# Fitting an antibody to the side of lpl0088

On one side of lpl0088, a UPF0178 protein from Legionella pneumophila, a long loop runs into a strand beside the end of a helix. Our binder, an antibody Fv, covers this surface. Its heavy chain spans the loop, strand and helix end, while its light chain meets the strand and nearby residues. All structures and binding outcomes here are computed predictions, not laboratory measurements.

Target sequence: MTIWVDADACPKMIKDILFRAAIRTNTNLILVANSYLTYPNSPFIRSILVEKGYDRADHYITSHMKAKDLVITADIPLAAEVIVKQGLAMSPRGELFTANNIKQRLTLRDINEQLRSAGERTGGPSALSAKEKTSFANALDRWLAKNK

Starting antibody: VH: QVQLLESGGKLVKPGGSLRLSCAASGFTFSKYEMIWIRQAPGKGLEWISYINFIDGKAIYADSLMGRFTISRDNAKNSLYLQMNSLRTEDTAVYYCARIAQYRVPGSGTAYAFDHWGQGTLVTVSS VL: DIVMTQSPLSLPVTPGEPASISCRSSQSLDDLPPPNDLEWYLQKPGQSPQLLIYLASNRFSGVPDRFSGSGSGTDFTLKISRVEAEDAGVYYCMQFNQGRATFGGGTKVEIK

Here is the predicted structure of the unmutated complex.
């Protein structure tokens, strides 16, 4: 079982948690990016370089992931596709996406896009807090424990 | 400048124990994951074990049946292999090697064993 | 477990002539990230192995350009365009995944 990350979109603090967890548990971590990455010299952490462009990392992930793989993403359309492929999707803030909640998440995304199109200002996501970092670490540990 | 030097290989009777050492220099040992590989006389290469650099978690070849323990001391730049319940089929030259990351244009990264020690001979015989 | 099978087992070569060594994996390496992460090593007589090729086709630093690697999926090839006396030894392919390595059985190149 493998953890997939669009590394260009993933916060550094979350990547650091992922690096340590992958090495500690002998779990494959695949960083998909369009640019140079720095990460620990461990054979459990690998990078895949994709061309710059719209959704190139997402396409690589969905084309190569397998059932029960974990994908770290805040992109709701990607999370939905991961669930269709019988994987698990988790946000950098520690939220697990499920078949039950993904429709509600898509609806909230559409409402925010409508508000922006109408000239309304919606709040962007805040910087990650210590609580959110802990929430992510705990959620990751739960996934690792189930899939040993 | 990267150097790996194995030591401790000698003649041991079946059922005996032996500890191999691998001294590292010319690189930041504490940032590299390490492996042991062996080669029986006239035979090919056989991977034995792997150890990470963070907490020393290890992976072993199933053929060892839990008889060997890899360890490291980052302060001494040293890698170890403790071998117990030795058998005649454990007779081999034992190599340590480092695992290094390489960037591949257009692809990402790959890992390879870019430096190997000279090897140390372990002979298990009555 | 991925099994690596090399052929031929022994390859006598006249100096100046080409050599070709085959490595076949029991499972496709196209599914690995990065795809086709296969390495080649040379063990010269009386020496430890040395890295020649990584990720199927990339020459390691200091390796002469007469060495080339190619292949994908299950079939990989190491070619030496003009064999020199110093190229004698045993060539091994290897895959390394999830902290575990599997070597091919080796191909002994002998200079006639």
């Amino acid at each position: 079982m493998t953890i997939w990350v669009d590394a260009d979109a993933c916060p550094k603090m979350i990547k650091d948690i992922l690096f340590r967890a992958a090495i500690r548990t002998n779990t494959n971590l695949i960083l998909v990016a369009n640019s140079y990455l720095t990460y620990p010299n461990s054979p459990f952490i690998r990078s895949i370089l994709v061309e710059k462009g719209y959704d190139r990392a997402d396409h690589y992930i969905t084309s190569h992931m397998k059932a029960k793989d974990l994908v770290i993403t805040a992109d709701i359309p990607l999370a939905a596709e991961v669930i269709v492929k019988q994987g698990l999707a988790m946000s950098p803030r520690g939220e697990l996406f499920t078949a039950n909640n993904i429709k509600q998440r898509l609806t909230l995304r559409d409402i925010n896009e409508q508000l922006r199109s109408a000239g309304e200002r919606t709040g962007g996501p805040s910087a990650l807090s210590a609580k959110e970092k802990t929430s992510f670490a705990n959620a990751l540990d739960r996934w690792l424990a189930k899939n040993k | 400048q990267v150097q790996l030097l194995e030591s401790g290989g000698k003649l041991v009777k079946p059922g005996g124990s032996l500890r191999l050492s691998c001294a590292a220099s010319g690189f930041t040992f504490s940032k590299y994951e390490m492996i042991w590989i062996r080669q029986a006389p006239g035979k090919g290469l056989e991977w034995i074990s792997y150890i990470n650099f963070i907490d020393g978690k290890a992976i072993y070849a199933d053929s060892l049946m839990g008889r060997f323990t890899i360890s490291r001391d980052n302060a001494k730049n040293s890698l170890y292999l403790q071998m117990n319940s030795l058998r005649t089929e454990d007779t081999a030259v034992y190599y340590c090697a480092r695992i290094a990351q390489y960037r591949v244009p257009g692809s990402g990264t790959a890992y390879a064993f870019d430096h190997w020690g000279q090897g140390t001979l372990v002979t298990v015989s009555s | 477990d991925i099994v690596m099978t090399q052929s031929p087992l022994s390859l006598p070569v006249t100096p100046g002539e080409p050599a070709s060594i085959s490595c076949r994996s029991s499972q496709s390496l196209d599914d690995l990230p990065p795809p086709n992460d296969l390495e080649w090593y040379l063990q010269k007589p009386g020496q430890s192995p040395q890295l020649l090729i990584y990720l199927a086709s990339n020459r390691f630093s200091g390796v002469p350009d007469r060495f080339s690697g190619s292949g994908s999926g299950t079939d990989f090839t190491l070619k030496i365009s003009r064999v020199e006396a110093e190229d004698a030894g045993v060539y091994y392919c290897m895959q390394f995944n999830q902290g575990r390595a599997t070597f091919g059985g080796g191909t002994k190149v002998e200079i006639k």

Antibody residues carry H: for heavy or L: for light and are numbered sequentially along each chain. Target residues have no prefix. Each trial is built on, and compared with, the running best, initially the starting antibody.

## Around the central loop

The first trial changes F to Y at position H:53, where the phenylalanine rests against the target's I23 and P40. Would this disrupt binding? Yes, predicted binding falls sharply. No reliable bound arrangement emerges, so contacts cannot explain the loss. The added hydroxyl may be hard to accommodate in this particular design.

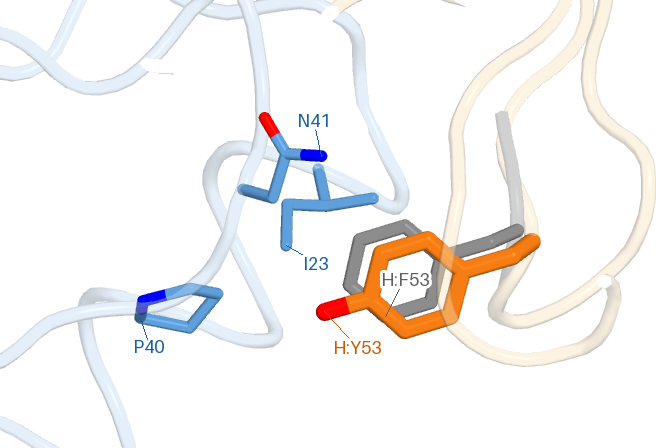
F to Y at position H:53 near I23, P40 and N41, with the old side chain gray, the new one orange and target residues blue. In every panel, a dashed line is a polar contact in that particular model; the text counts only contacts that most of the models share.

Next come E to R at position H:33 and P to R at position L:35. The glutamate hydrogen-bonds to S42 and lies against S42 and P43, while the proline grazes Y60. Does the pair help, hurt or do neither? It hurts badly in the prediction, leaving the antibody's placement uncertain. A long, positive arginine may be a poor partner for S42, though either change could be responsible.

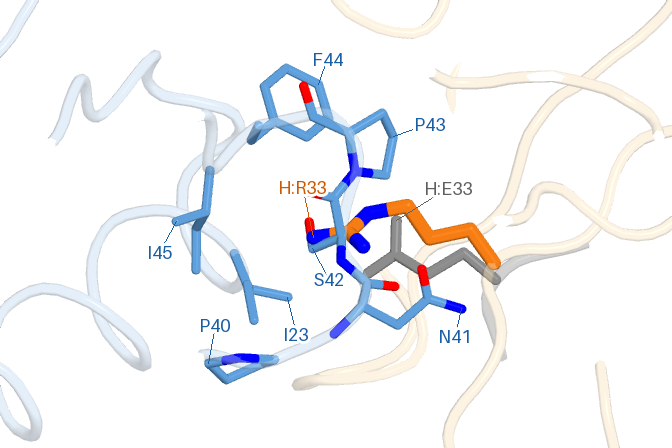
E to R at position H:33, overlaid on the earlier pose, with I23 and the stretch from P40 to I45.

Now take I to L at position H:59, Q to Y at position H:101 and Q to H at position L:98. H:I59 touches N26 and F44, and L:Q98 touches N28 and F44. H:Q101 leans on Y39 and bonds to N41 through its own backbone. Should we expect to keep, gain or lose binding? A large loss is likely. The complex cannot be modelled with confidence. Reshaping two neighbors of F44 might matter, as might adding a ring beside Y39.

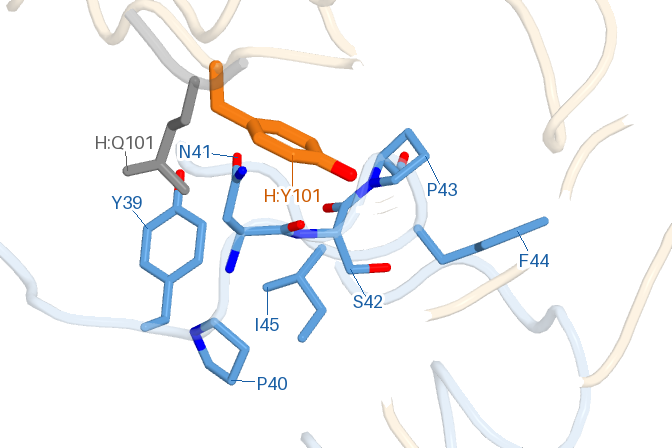
Q to Y at position H:101, overlaid on the earlier pose, with target residues Y39 through I45.

## Beside R46 and N41

This trial changes P to F at position L:35, the proline that grazes Y60. Does the antibody bind more or less tightly? More tightly, the prediction says, and L:F35 joins the running best. Its backbone hydrogen-bonds to R46, while the backbone of L:F96 gives up its bond to that residue. Removing proline's constraint may let the light-chain loop settle more comfortably.

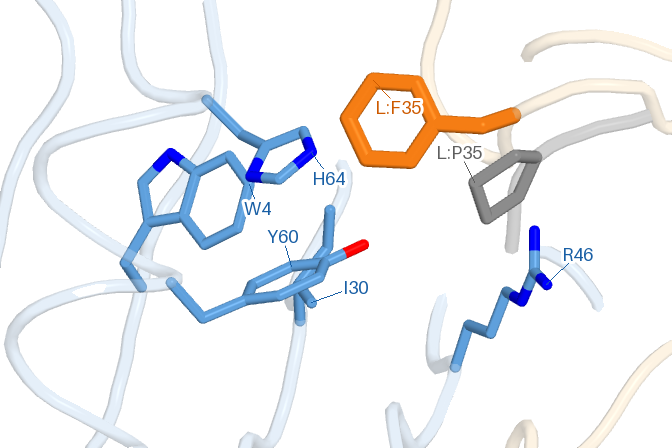
P to F at position L:35, with W4, I30, R46, Y60 and H64.

Consider Q to R at position H:101, where glutamine touches Y39 and its backbone bonds to N41. How does this look for binding? Poor: modelled binding deteriorates, so glutamine stays. Arginine adds hydrogen bonds to the backbone of Y39 and P40, but contacts shift elsewhere. H:N52 loses its bond to I23, H:I59 leaves N26 and H:I99 leaves P43. The local gains may come at the expense of the wider fit.

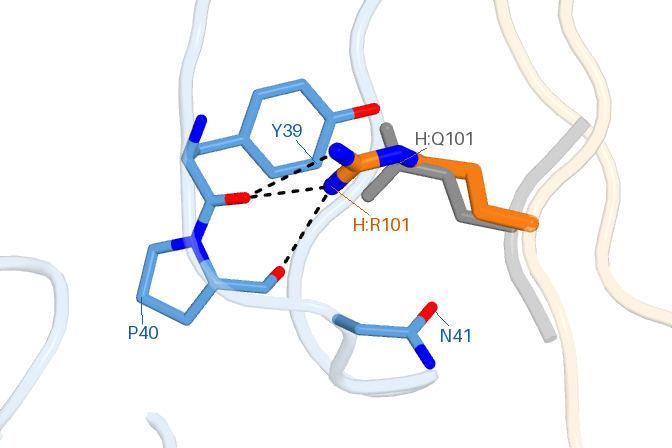
Q to R at position H:101, with Y39, P40 and N41.

Nearby, K to G at position H:31 removes a lysine that only brushes N41. Does that weaken binding? Yes, it is predicted to, and lysine is kept. Glycine brushes N41 too, so the contacts offer no explanation. Its extra flexibility could loosen the antibody loop.

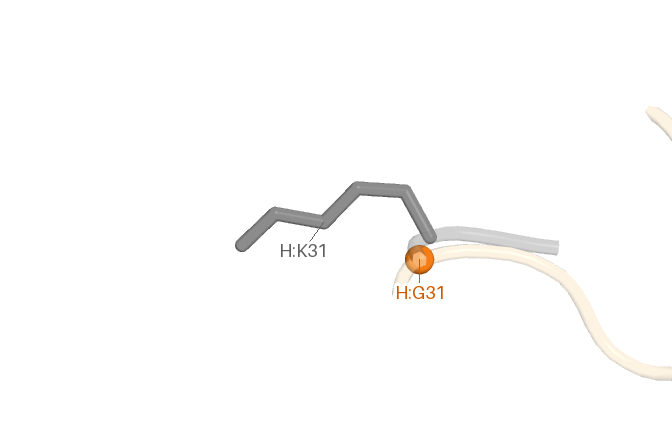
K to G at position H:31, with no target residue close enough to draw.

## The helix ends and the strand

The next trial pairs D to N at position H:55 with T to S at position H:109. The aspartate just reaches R24. The threonine sits against Y39 and hydrogen-bonds to Y39 and S47. Would the pair disrupt binding? No, it enhances predicted binding, and both changes are carried forward.

H:N55 now rests on R24 and bonds to its backbone. This could reflect asparagine's ability, which aspartate lacks, to donate a hydrogen bond to an exposed carbonyl at a helix end. H:S109 keeps the bonds to Y39 and S47, and its backbone adds one to R46. Either change could account for the gain.

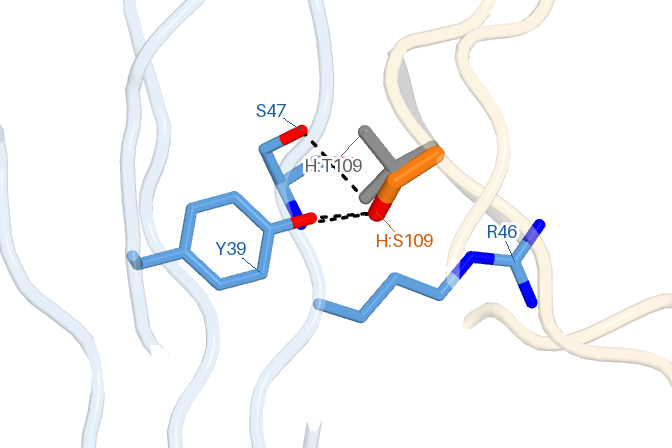
T to S at position H:109, with Y39, R46 and S47.

In the running best, P to I at position L:33 replaces a proline that skims T2 and N28. Is it helpful, harmful or neutral? About neutral, as computed, so proline stays. Isoleucine settles against W4 and H64, but L:F35 loses its packing against R46, and the effects may cancel.

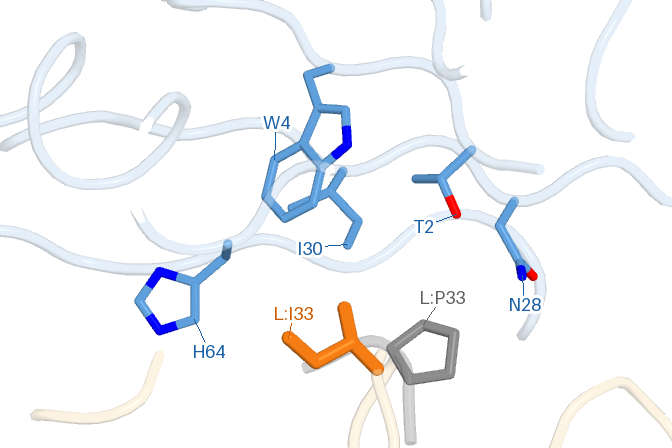
P to I at position L:33, with T2, W4, N28, I30 and H64.

Three changes now arrive together: F to Y at position H:53, S to V at position H:109 and L to E at position L:32. The phenylalanine touches I23, the serine bonds to Y39, R46 and S47, and the leucine has no consistent partner. Is this variant expected to keep, gain or lose binding? It is likely to gain, and all three enter the running best.

L:E32 forms a salt bridge with K66, and neighboring L:P33 comes to rest on W4 and I30. H:V109 gives up serine's hydrogen bonds and lies against Y39. The new charge pair is a plausible contributor, but its effect is not isolated. H:Y53 keeps the I23 contact, so a change that fares badly alone in the starting antibody is tolerated in this setting.

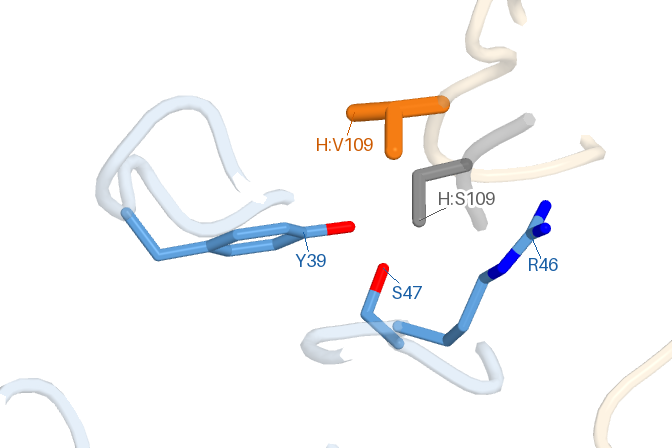
S to V at position H:109, with Y39, R46 and S47.

## Where the heavy-chain loops meet the target

Y to Q at position H:111 replaces a tyrosine that nestles against N41, S42, P43 and R46 and hydrogen-bonds to the backbone of S42 and I45. Is binding tighter or looser afterward? Far looser, by prediction, with no dependable bound structure. Glutamine can form hydrogen bonds, but probably cannot replace the ring's broad surface and reach.

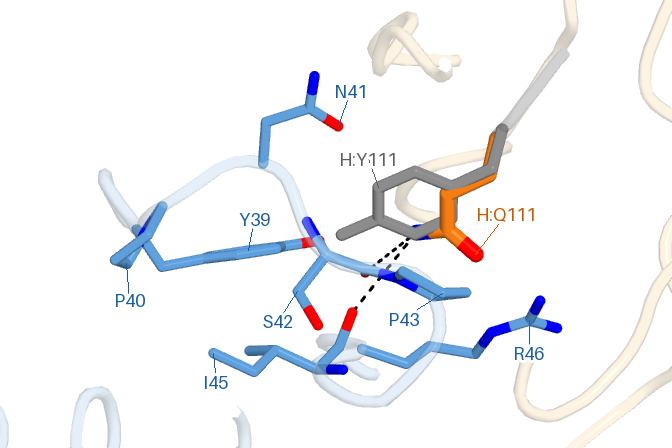
Y to Q at position H:111, with target residues including N41, S42, P43, I45 and R46.

Another trial combines A to L at position H:58, G to F at position H:106 and N to Q at position L:97. The alanine lightly touches N26, the glycine's backbone bonds to Y36, and the asparagine brushes R46. How does this look for binding? Very poor: predicted binding drops steeply, and no convincing complex emerges. All three residues grow, so crowding is possible, as is losing a loop shape that glycine allows.

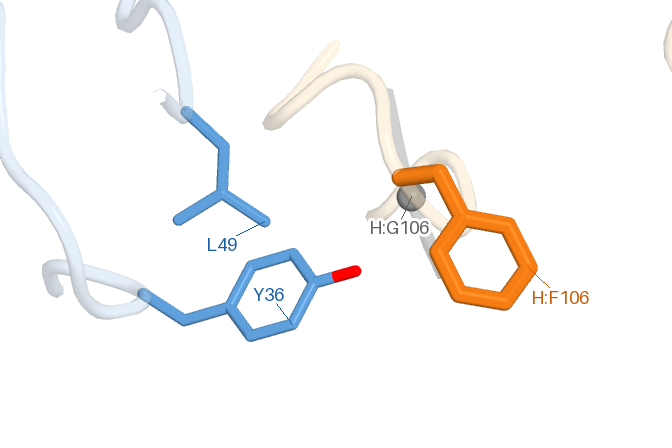
G to F at position H:106, with Y36 and L49.

Next are N to T at position H:55 and Y to L at position H:111. The asparagine holds R24, while the tyrosine grips the central loop and R46. Does this weaken binding? Yes, the predicted loss is large, and the antibody has no trustworthy placement. Leucine lacks both ring and hydroxyl, which makes it a likely cause given the glutamine result, though threonine may contribute.

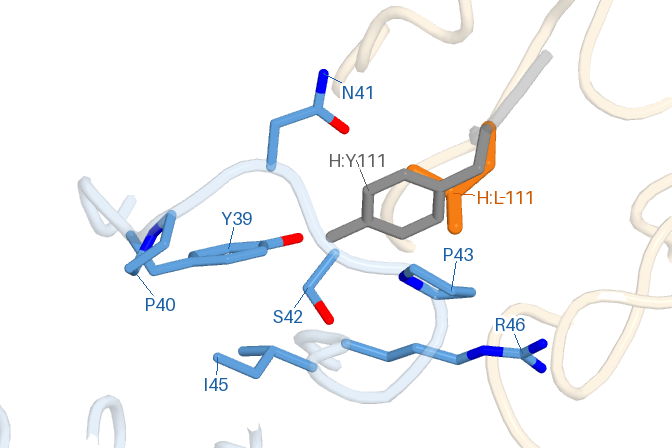
Y to L at position H:111, with target residues including N41, S42, P43, I45 and R46.

## From Y36 to L49

Now try V to T at position H:109 with F to L at position L:35. Valine lies against Y39, and the phenylalanine at this stage only skims R46, I48 and Y60. Would these changes disrupt binding? Yes, modelled binding weakens, and neither is kept. Yet threonine hydrogen-bonds to Y39 and S47, and leucine's backbone bonds to R46. The contacts do not explain the decline, and extra hydrogen bonds evidently guarantee nothing.

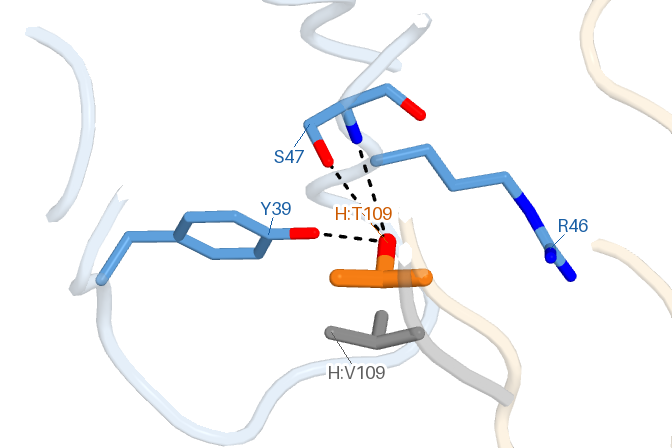
V to T at position H:109, with Y39, R46 and S47.

G to Q at position H:106 comes with D to E at position L:37. Glycine's backbone bonds to Y36, and aspartate forms a salt bridge with R46. Do they help, hurt or make no difference? They make little predicted difference, so the running best stands. Glutamate preserves the salt bridge, while glutamine loses the Y36 bond and grazes L49. That bond, and glycine itself, appear dispensable here.

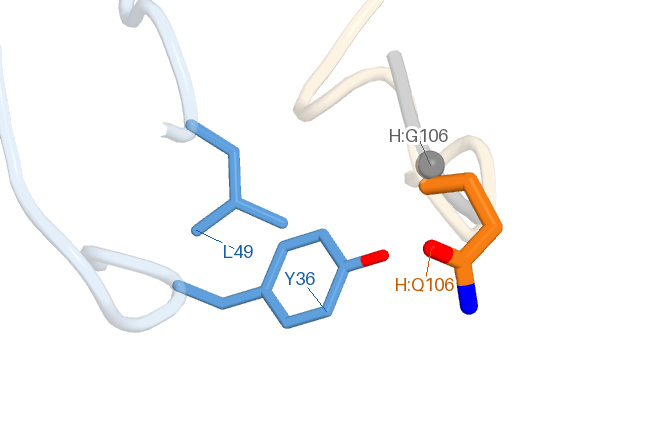
G to Q at position H:106, with Y36 and L49.

Consider P to D at position H:105, Y to L at position H:111 and F to L at position L:96. Proline brushes Y36, tyrosine holds the central loop and R46, and phenylalanine rests on P43. Should binding hold, rise or fall? It is expected to fall a long way. H:L111 still touches S42 and P43 but loses the hydrogen bonds and the packing against N41 and R46. Neither H:D105 nor L:L96 finds a steady partner. Stripping two aromatic rings from around P43 is a likely cause.

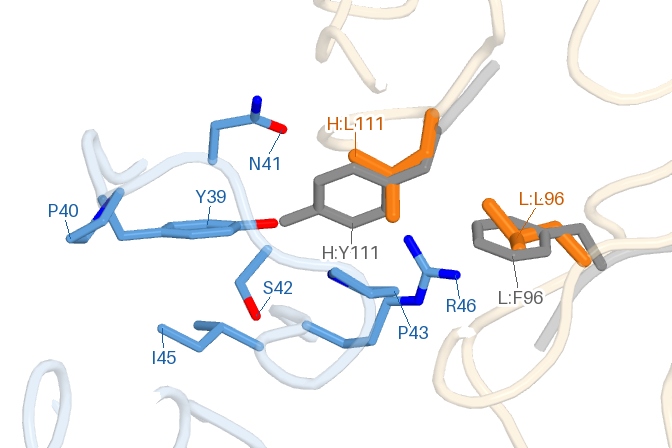
Y to L at position H:111 and F to L at position L:96, with target residues including S42, P43 and R46.

V to Y at position H:104 replaces a valine that just reaches Y36. Does the antibody bind more or less tightly? Apparently neither: computed binding is about the same, and valine stays. Tyrosine makes no lasting target contact, which probably explains why its size matters so little.

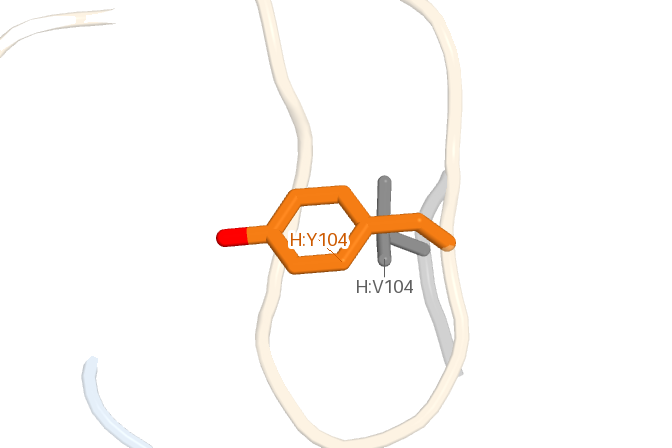
V to Y at position H:104, with no target residue close enough to draw.

## What this target wants

The best design overall differs from the start at H:Y53, H:N55, H:V109, L:E32 and L:F35. Its predicted binding is far better than the starting antibody's, and its interface is modelled with confidence.

Final antibody: VH: QVQLLESGGKLVKPGGSLRLSCAASGFTFSKYEMIWIRQAPGKGLEWISYINYINGKAIYADSLMGRFTISRDNAKNSLYLQMNSLRTEDTAVYYCARIAQYRVPGSGVAYAFDHWGQGTLVTVSS VL: DIVMTQSPLSLPVTPGEPASISCRSSQSLDDEPPFNDLEWYLQKPGQSPQLLIYLASNRFSGVPDRFSGSGSGTDFTLKISRVEAEDAGVYYCMQFNQGRATFGGGTKVEIK

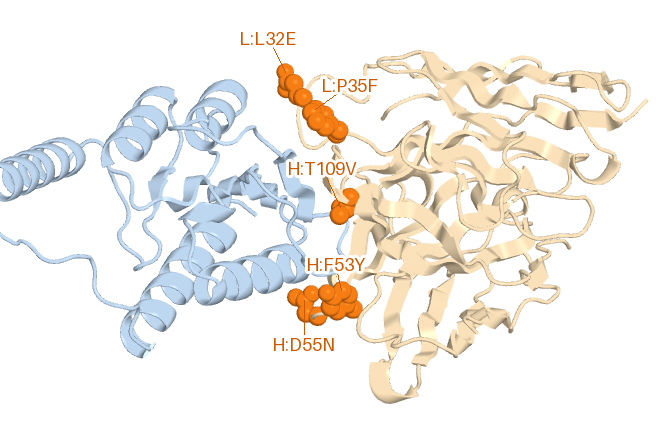
The whole final complex, with the target pale blue, the binder pale orange and side chains that differ from the start as orange spheres.

At the center, the predictions favor aromatic rings around P43, supplied by H:Y50, L:F96 and H:Y111. The case is strongest for H:Y111, which combines broad packing with bonds to the target's backbone: every variant lacking it fares far worse. They also favor keeping H:E33 against S42, H:Q101 beside N41, and H:I59 and L:Q98 against F44, though of these only H:101 is varied alone. Either acidic residue at L:37 can pair with R46.

Around the edges, the favored design has a neutral amide at H:55 for the helix end, an acid at L:32 for K66, and a small hydrophobic side chain at H:109 against Y39, all introduced alongside other changes. Phenylalanine in place of proline at L:35 is the one predicted gain shown in isolation. H:53 offers a ring to I23, with tyrosine's acceptability depending on the rest of the design.

The predictions argue against replacing H:Y111, putting arginine at H:101 or glycine at H:31, and judging a change by its new hydrogen bonds without checking the rest of the interface.